Tuning a nanobody against a Parasutterella Fic family protein

Target, a Fic family protein from Parasutterella: MKKWCYEVNEKRNELLKSGDIYDKYLFTFESHLDLLTIHPWVDGNGRTSRLVMNQLQFELGLIPAKILKEDIAEYIDALIKAREGHDPSVFSSFMMALHIRNLQAEITEFKKSQEVSEDKTIFS

Starting nanobody: QVQLQESGGGLVQPGGSLRLSCAASGSISSILYTGWYRQPPGKQREWVATIYSSGILVYADSVKGRFAISRDNAKNTVYLQMNDLKPEDTAVYYCNARSTGGESWGQGTQVTVSS

Predicted complex (target, then binder):
């Protein structure tokens, strides 16, 4: 735990100076995978670890990545495949794609709510 | 209660291409994700690629950029497009699906990459 915190804080400070958004997200997803590997029985079955990841994303100026209830089975499968294959890019690419999909869905819902809230009779 | 049938294997030269198909039947609405595994001669089975019900795609490092997994929901079929094939891609390829009721496997299709 202490080694993880030290290494994460050092890299966070480096990324704040010169990292692009993609590198910041990649770092947060890889750090999350590392934390779950070090402490496999953390309370909340990864919920606490996801809150830590979201806090790190907030500190890096990112929109926090979230995992919806319907995505939990796929999230767990991607974690297992990344660990068993010793390939963290399996997990980080899954999380990147999931976050993009969720952001696109939010943009779509925002556009729909804006269309409903526009009432042209008020302006005529 | 998901049944899987692979097809599309065969003999191909290095640098060639093949497309594998995995047709699903039975309780297909319960499928959470579908993927491909392969078993090279004399080695343990290894994961190749997965397509999640969300549409997210993930690949093993050894096949990134050469293989593409896709899905046709109308035909209940998942494809593995294999390009720039190498002798080390020689294996029996298995389709796998995870559903709420467990895992299902196909019987495998042989892919041989040899000059």
């Amino acid at each position: 735990m202490k080694k993880w915190c030290y290494e994460v804080n050092e890299k966070r400070n480096e990324l704040l100076k010169s990292g692009d958004i993609y590198d910041k997200y990649l770092f947060t997803f890889e750090s999350h995978l590392d934390l779950l590997t070090i402490h496999p029985w953390v309370d909340g079955n990864g919920r606490t670890s996801r809150l830590v990841m979201n806090q790190l994303q907030f500190e890096l100026g990112l929109i926090p990545a979230k995992i919806l209830k319907e995505d939990i089975a796929e999230y767990i499968d991607a974690l297992i495949k990344a660990r068993e294959g010793h390939d963290p890019s399996v997990f980080s690419s899954f999380m990147m794609a999931l976050h993009i999909r969720n952001l696109q869905a939010e943009i779509t819902e925002f556009k729909k709510s804006q269309e409903v809230s526009e009432d042209k009779t008020i302006f005529s | 209660q998901v049944q899987l049938q692979e097809s599309g294997g065969g003999l191909v030269q290095p640098g060639g291409s093949l497309r594998l198909s995995c047709a699903a039947s039975g309780s297909i609405s319960s499928i959470l994700y579908t993927g491909w595994y392969r078993q090279p001669p004399g080695k343990q089975r290894e994961w190749v690629a997965t397509i999640y019900s969300s549409g997210i795609l993930v690949y093993a490092d050894s096949v990134k950029g050469r293989f593409a997994i896709s899905r046709d929901n109308a035909k209940n079929t998942v494809y593995l497009q294999m390009n720039d094939l190498k002798p080390e891609d020689t294996a029996v390829y298995y389709c796998n699906a995870r559903s709420t009721g467990g895992e299902s496997w196909g019987q495998g299709t042989q892919v041989t990459v040899s000059s």

Residues are numbered sequentially along each chain, without an antibody numbering scheme. The site was mostly helical, with the target's charged Glu74, Asp77 and Lys81 beside a hydrophobic patch of Val90, Phe94, Ala97 and Leu98. The nanobody met it chiefly through CDR2, aided by CDR1 and the framework. Every structure and binding outcome here came from computation rather than experiment.

The first mutant carried Y52L, I56T and Y59L, all in CDR2. Tyr52 had packed against the target's Glu74, Asp77 and Phe94 and hydrogen-bonded to Asp77. Ile56 had covered the target's Phe94, Ala97 and Leu98, while Tyr59 grazed Val90. Following these mutations, the nanobody was predicted to bind far less tightly. No reliable pose emerged, perhaps because losing an aromatic ring and shrinking Ile56 left the hydrophobic patch poorly covered.

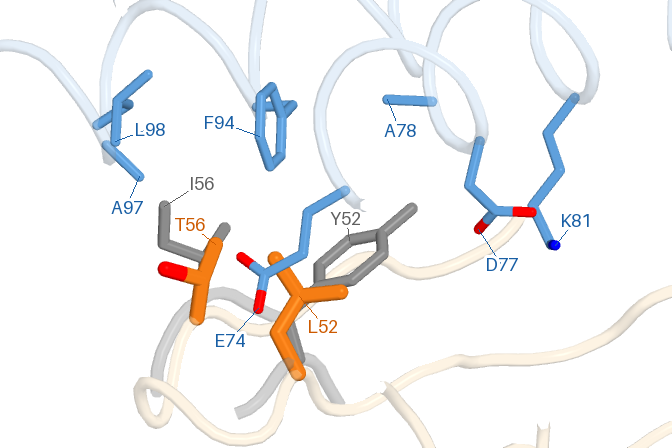
Y52L and I56T overlaid on the earlier pose near the target's Asp77 and Phe94, with old side chains gray, new ones orange and target residues blue. The close-ups each come from a single predicted structure, whose polar contacts are dashed; the text follows the consensus of the predictions, so the two can differ.

The next mutant combined L32K and Y33H in CDR1 with V58F in CDR2. Leu32 had brushed the target's Ala73 and Glu74, Tyr33 had packed on and hydrogen-bonded to Asp77, and Val58 had rested on Phe94. Against the running best, the predicted outcome was a large loss. Its placement was uncertain, though phenylalanine may have been too bulky for valine's space.

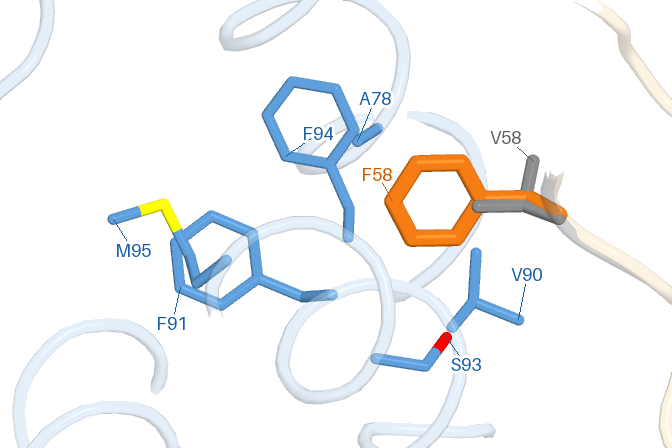
V58F overlaid on the earlier pose near the target's Val90, Ser93 and Phe94.

L32I, T34I and Y52W followed. Leu32 had lain at the rim, Thr34 in CDR1 had no steady contact, and Tyr52 had spanned the target's Glu74, Asp77 and Phe94. These mutations greatly boosted predicted binding, and all were carried into a new running best. Trp52 gave up the hydrogen bond but also reached the target's Ala78, Ile32 packed on Asp77, and Ile34 made no lasting contact. The pose shifted: Tyr33 moved its packing from the target's Asp77 to Lys81, and framework Tyr37 replaced Trp47 against that lysine, adding a hydrogen bond. The broader ring may have helped reseat the nanobody, but no mutation was tested alone.

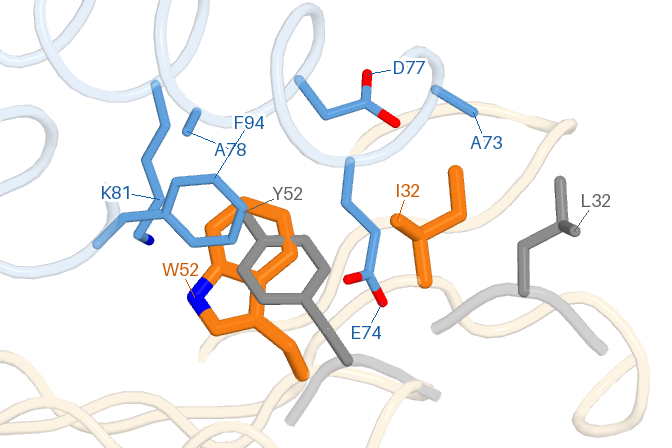
Y52W and L32I beside the target's Glu74, Asp77, Ala78 and Phe94.

Next came I32V, S54A and N96M. Ile32 had packed on the target's Asp77, Ser54 in CDR2 had hydrogen-bonded to Glu74 through backbone and side chain, and Asn96 in CDR3 had hydrogen-bonded to Lys81. The mutant showed much poorer predicted binding and could not be placed reliably. Alanine and methionine lack the polar groups that had served those charged partners, a plausible cost.

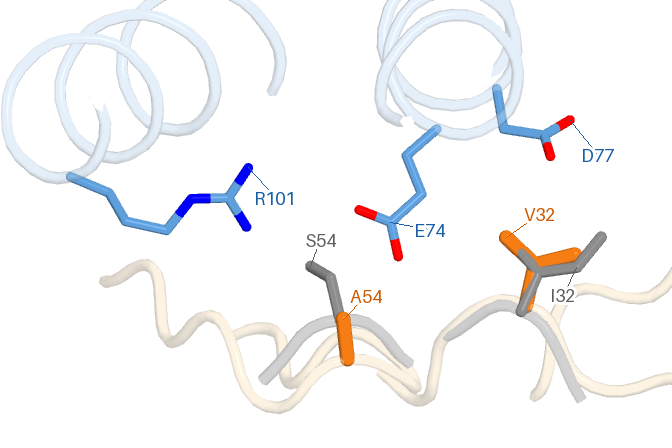
I32V and S54A overlaid on the earlier pose near the target's Glu74 and Asp77.

Another mutant joined I32N to R98Y and E103S in CDR3. Ile32 and Arg98 had both met the target's Asp77, the arginine through a salt bridge, and Glu103 had sat near the like-charged Glu84. Predicted engagement of the target waned sharply, leaving no trustworthy pose. Any relief of repulsion was possibly outweighed by lost packing and charge pairing at Asp77.

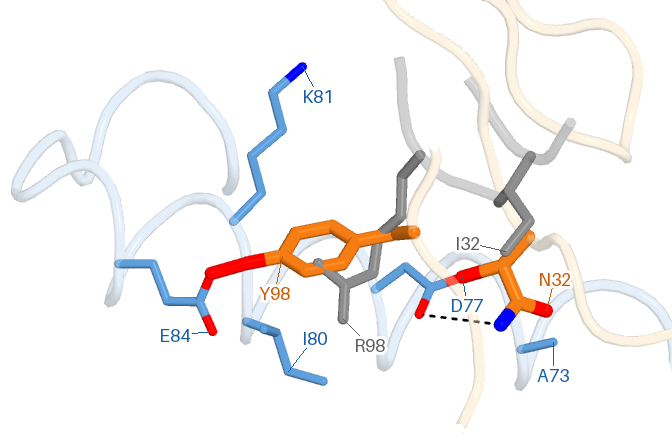
I32N and R98Y near the target's Asp77, Ile80 and Lys81.

Y33G, S53A and R98I were then evaluated. Tyr33 had packed on the target's Lys81, Ser53 in CDR2 had hydrogen-bonded to Glu74 through backbone and side chain, and Arg98 had paired with Asp77. The computed call was strongly unfavorable. The pose was unresolved, but neither glycine nor isoleucine offered a polar side chain to the target's Asp77 and Lys81, which may have mattered.

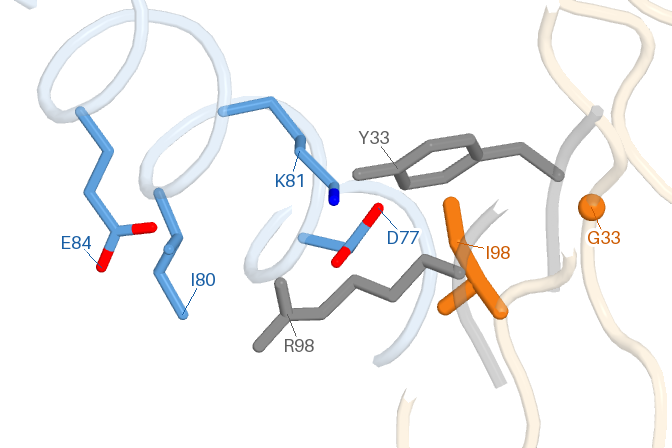
R98I and Y33G near the target's Asp77 and Lys81.

Y33T, S53W and I56V altered the residues that had touched, respectively, the target's Lys81, its Glu74, and its Phe94, Leu98 and Arg101. This mutant was expected to bind far less tightly than the running best. No convincing complex formed in the model. Tryptophan might have crowded the target's Glu74, and valine might have fallen short of the hydrophobic patch.

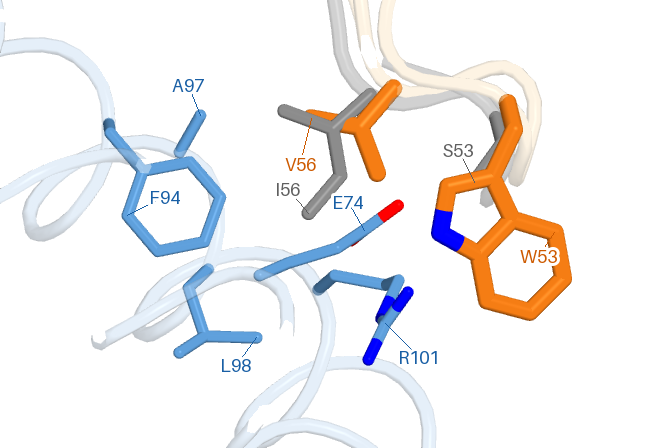
I56V and S53W overlaid on the earlier pose near the target's Glu74, Phe94 and Leu98.

In the mutant with I32P, S54Y and E103D, the outgoing isoleucine had packed on the target's Asp77, the serine had bonded to Glu74, and the glutamate had faced Glu84. The modelled result was a heavy loss, with no dependable pose. Proline could have distorted CDR1, while tyrosine would carry its hydroxyl well beyond serine's position.

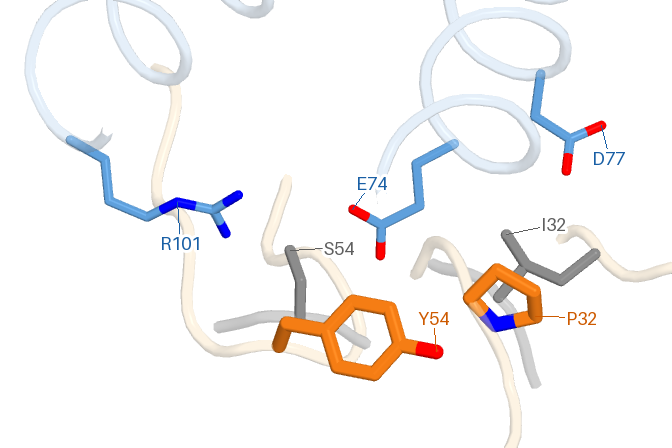
S54Y and I32P overlaid on the earlier pose near the target's Glu74 and Asp77.

S54W, V58F and E103M came next. Ser54 had bonded to the target's Glu74, Val58 had packed on Ser93 since the pose shifted, and Glu103 had lain near Glu84. These mutations sharply reduced predicted binding, and the binding mode was unclear. Large rings in place of small CDR2 residues probably kept the loop from seating.

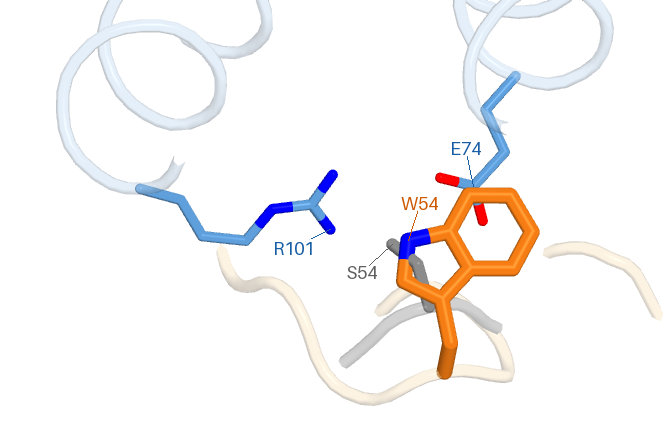
S54W overlaid on the earlier pose near the target's Glu74 and Arg101.

I56V was also tried with Y59T and R98Q. Ile56 had lain across the target's Phe94, Leu98 and Arg101, Tyr59 had skimmed Ser93, and Arg98 had formed the salt bridge with Asp77. The mutant showed far poorer computed binding and no settled pose. Shortening Ile56 was again a suspect, although the loss of arginine's charge could also have contributed.

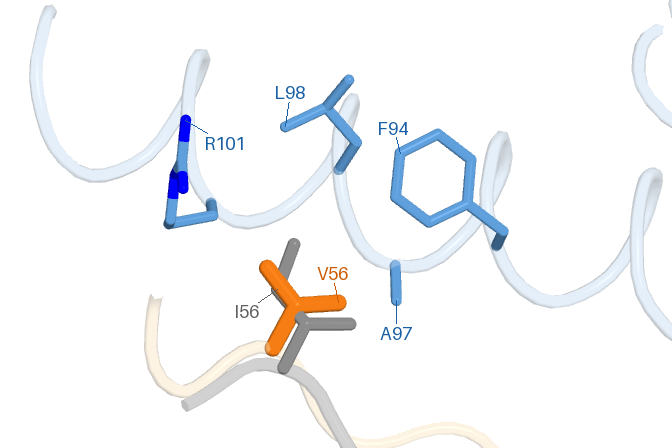
I56V near the target's Phe94, Ala97, Leu98 and Arg101.

The following mutant carried Y33S, V58A and R98S. Tyr33 had packed on the target's Lys81, Val58 on Ser93, and Arg98 had paired with Asp77. Predicted engagement intensified, and this became the running best, with all three mutations kept. Ser33 and Ser98 each hydrogen-bonded to both Asp77 and Lys81 of the target, and Ala58 still touched Ser93. Trp52 gained a hydrogen bond to the target's Asp77 and Ile32 reached Glu74, while framework Tyr37 and Trp47 released Lys81 and Ser93, respectively. A small hydroxyl can both donate and accept hydrogen bonds, which likely suited neighboring opposite charges, though the credit belonged to the combination.

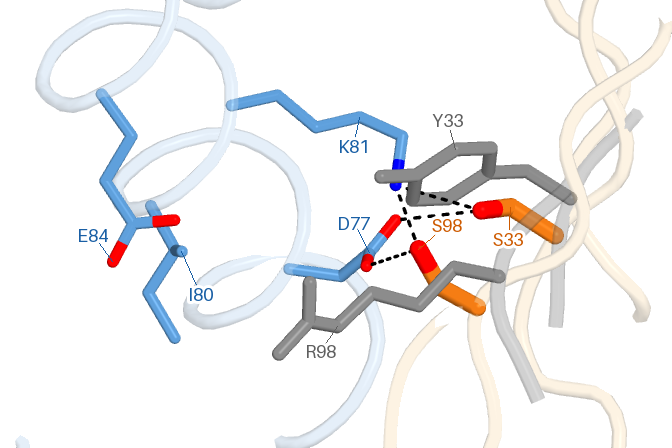
R98S and Y33S beside the target's Asp77 and Lys81.

I34T in CDR1 was evaluated with S99T and T100K in CDR3, at positions that had made no steady contact. The computed call was neutral, so the running best stood. The new residues also stayed clear of the target, which probably explained the tolerance. A new hydrogen bond from Ser54 to the target's Arg101 brought no evident benefit.

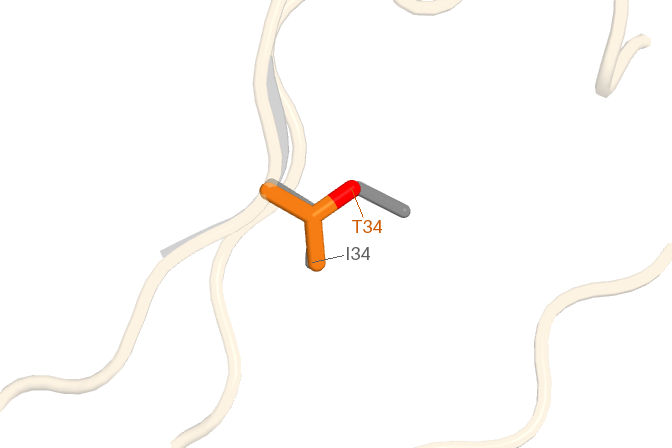
I34T, with no target residue near enough to be drawn.

I34T, W52Y and S98R restored starting residues. Ile34 had been out of contact, Trp52 had packed on the target's Glu74, Ala78 and Phe94 and bonded to Asp77, and Ser98 had bridged Asp77 and Lys81. The mutant was predicted to bind about as tightly as the running best and was not adopted. Tyr52 kept only the target's Glu74 and Phe94, while Arg98 regained its salt bridge and packed on Asp77 and Ile80, possibly compensating. With Ser33 and Ala58 present, neither Trp52 nor Ser98 appeared essential.

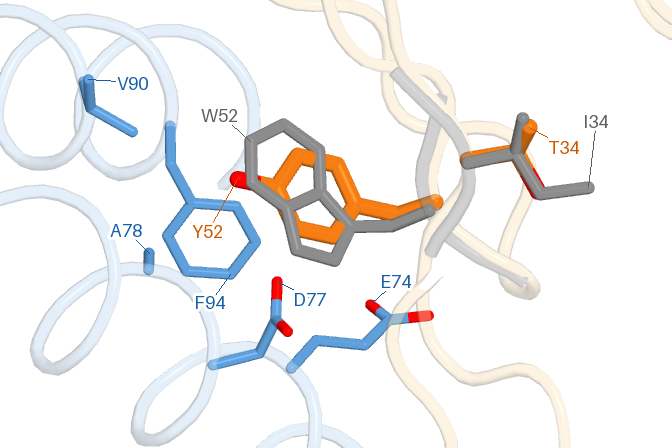
W52Y and I34T, shown with the target's Glu74, Asp77, Ala78 and Phe94.

W52Y was next combined with I32R and A58V. Trp52 had reached from the target's Glu74 to Phe94, Ile32 had packed on Glu74 and Asp77, and Ala58 on Ser93. The predicted outcome was a wash, leaving the running best in place. Arg32 packed on the target's Ala73 without forming a salt bridge, Tyr52 held Glu74 and Phe94, Val58 kept Ser93, and Asn96 bonded to Lys81. Position 32 apparently had room for a long, flexible side chain.

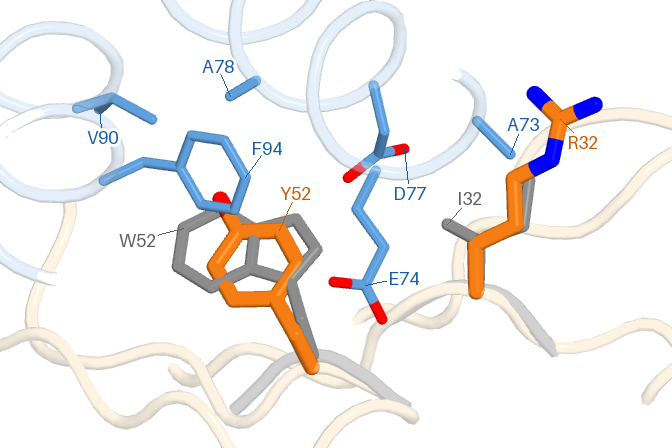
W52Y and I32R near the target's Ala73, Glu74 and Phe94.

I32H, I56W and S98N followed. Ile32 had lain against the target's Glu74 and Asp77, Ile56 against Phe94, Ala97, Leu98 and Arg101, and Ser98 had bonded to Asp77 and Lys81. These mutations greatly reduced predicted binding and left the pose in doubt. Tryptophan may have overfilled a space that valine and threonine had underfilled.

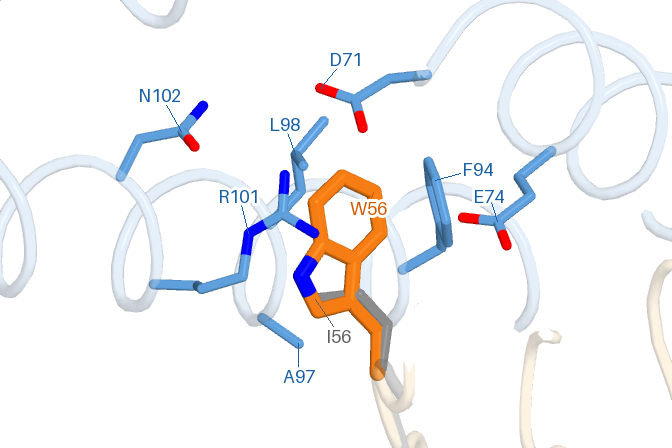
I56W overlaid on the earlier pose near the target's Phe94, Leu98 and Arg101.

Another mutant carried L57I, S98D and S99T. Leu57 in CDR2 had just reached the target's Ala97, Ser98 had linked Asp77 and Lys81, and Ser99 had no steady partner. It showed poorer predicted binding. Ile57 and Thr99 behaved like their predecessors, but Asp98 formed a salt bridge with the target's Lys81 while pressing against Asp77. Repulsion between the aspartates probably outweighed the attraction.

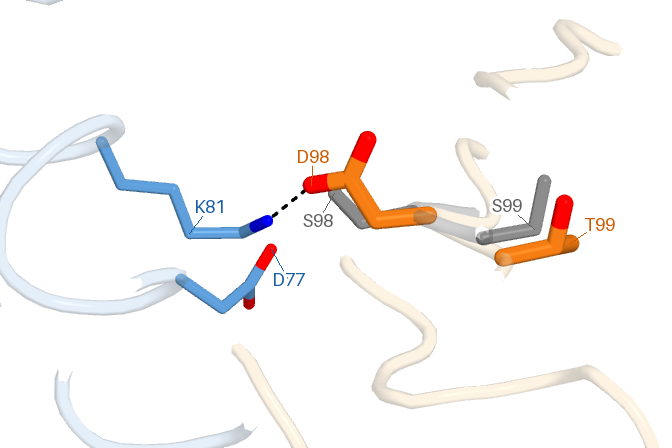
S98D and S99T, shown with the target's Asp77 and Lys81.

S53A and S98R were then joined to G101Y in CDR3. Ser53 had bonded to the target's Glu74, Ser98 to Asp77 and Lys81, and Gly101 had no steady contact. Predicted engagement persisted essentially unchanged, and the running best stayed. Ala53 kept the backbone hydrogen bond, suggesting that the hydroxyl was dispensable, and Tyr101 stayed off the target. Arg98 formed salt bridges with the target's Asp77 and Glu84, perhaps offset by its nearness to Lys81 and by Glu103 approaching Glu84.

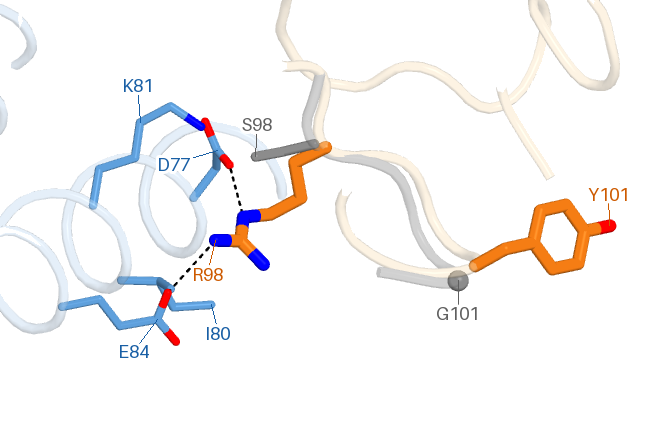
S98R and G101Y, shown with the target's Asp77, Lys81 and Glu84.

S33A, S53N and S98L were evaluated together. Ser33 and Ser98 had each bonded to the target's Asp77 and Lys81, and Ser53 to Glu74. The computed call was strongly unfavorable, with no credible pose. Replacing both bridging hydroxyls with hydrocarbon likely deprived the charged pair of partners, though Asn53 may also have fitted badly.

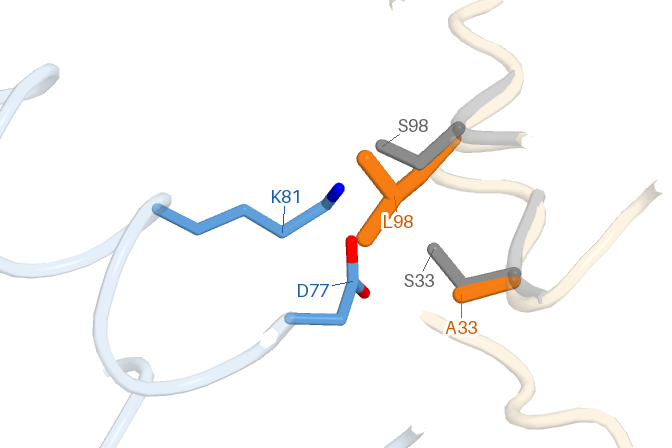
S98L and S33A overlaid on the earlier pose near the target's Asp77 and Lys81.

The best design overall carried L32I, Y33S, T34I, Y52W, V58A and R98S. It was predicted to bind far better than the start, with a confidently modelled interface.

Final nanobody: QVQLQESGGGLVQPGGSLRLSCAASGSISSIISIGWYRQPPGKQREWVATIWSSGILAYADSVKGRFAISRDNAKNTVYLQMNDLKPEDTAVYYCNASSTGGESWGQGTQVTVSS

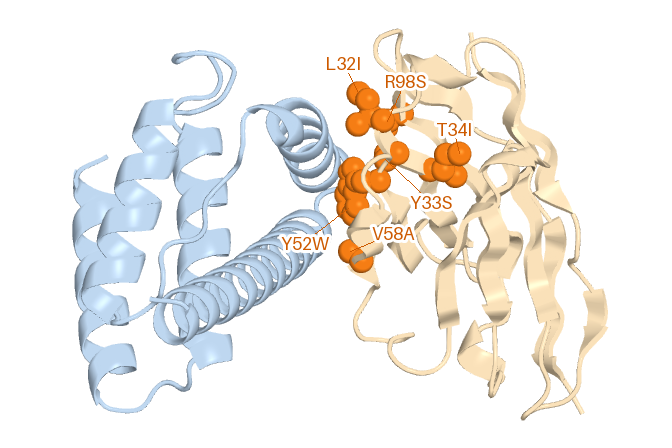
The final complex, with the target pale blue, the nanobody pale orange and side chains that differ from the start as orange spheres.

The predictions favored small polar partners for the target's Asp77 and Lys81: serine at nanobody position 33, and serine or arginine at 98. For the target's Glu74, they favored Ser54 and a small residue at 53, whose backbone supplied a hydrogen bond. Over the hydrophobic patch around the target's Phe94, they favored tryptophan or tyrosine at 52, isoleucine at 56, and alanine or valine at 58. Ile32 and framework Trp47 completed the edges, while positions 34 and 99 to 101 tolerated the changes tried. The predictions argued against bulky rings at 53, 54 and 58, resizing Ile56, and an acidic or hydrophobic residue at 98, although each warning rested on mutants with several simultaneous changes.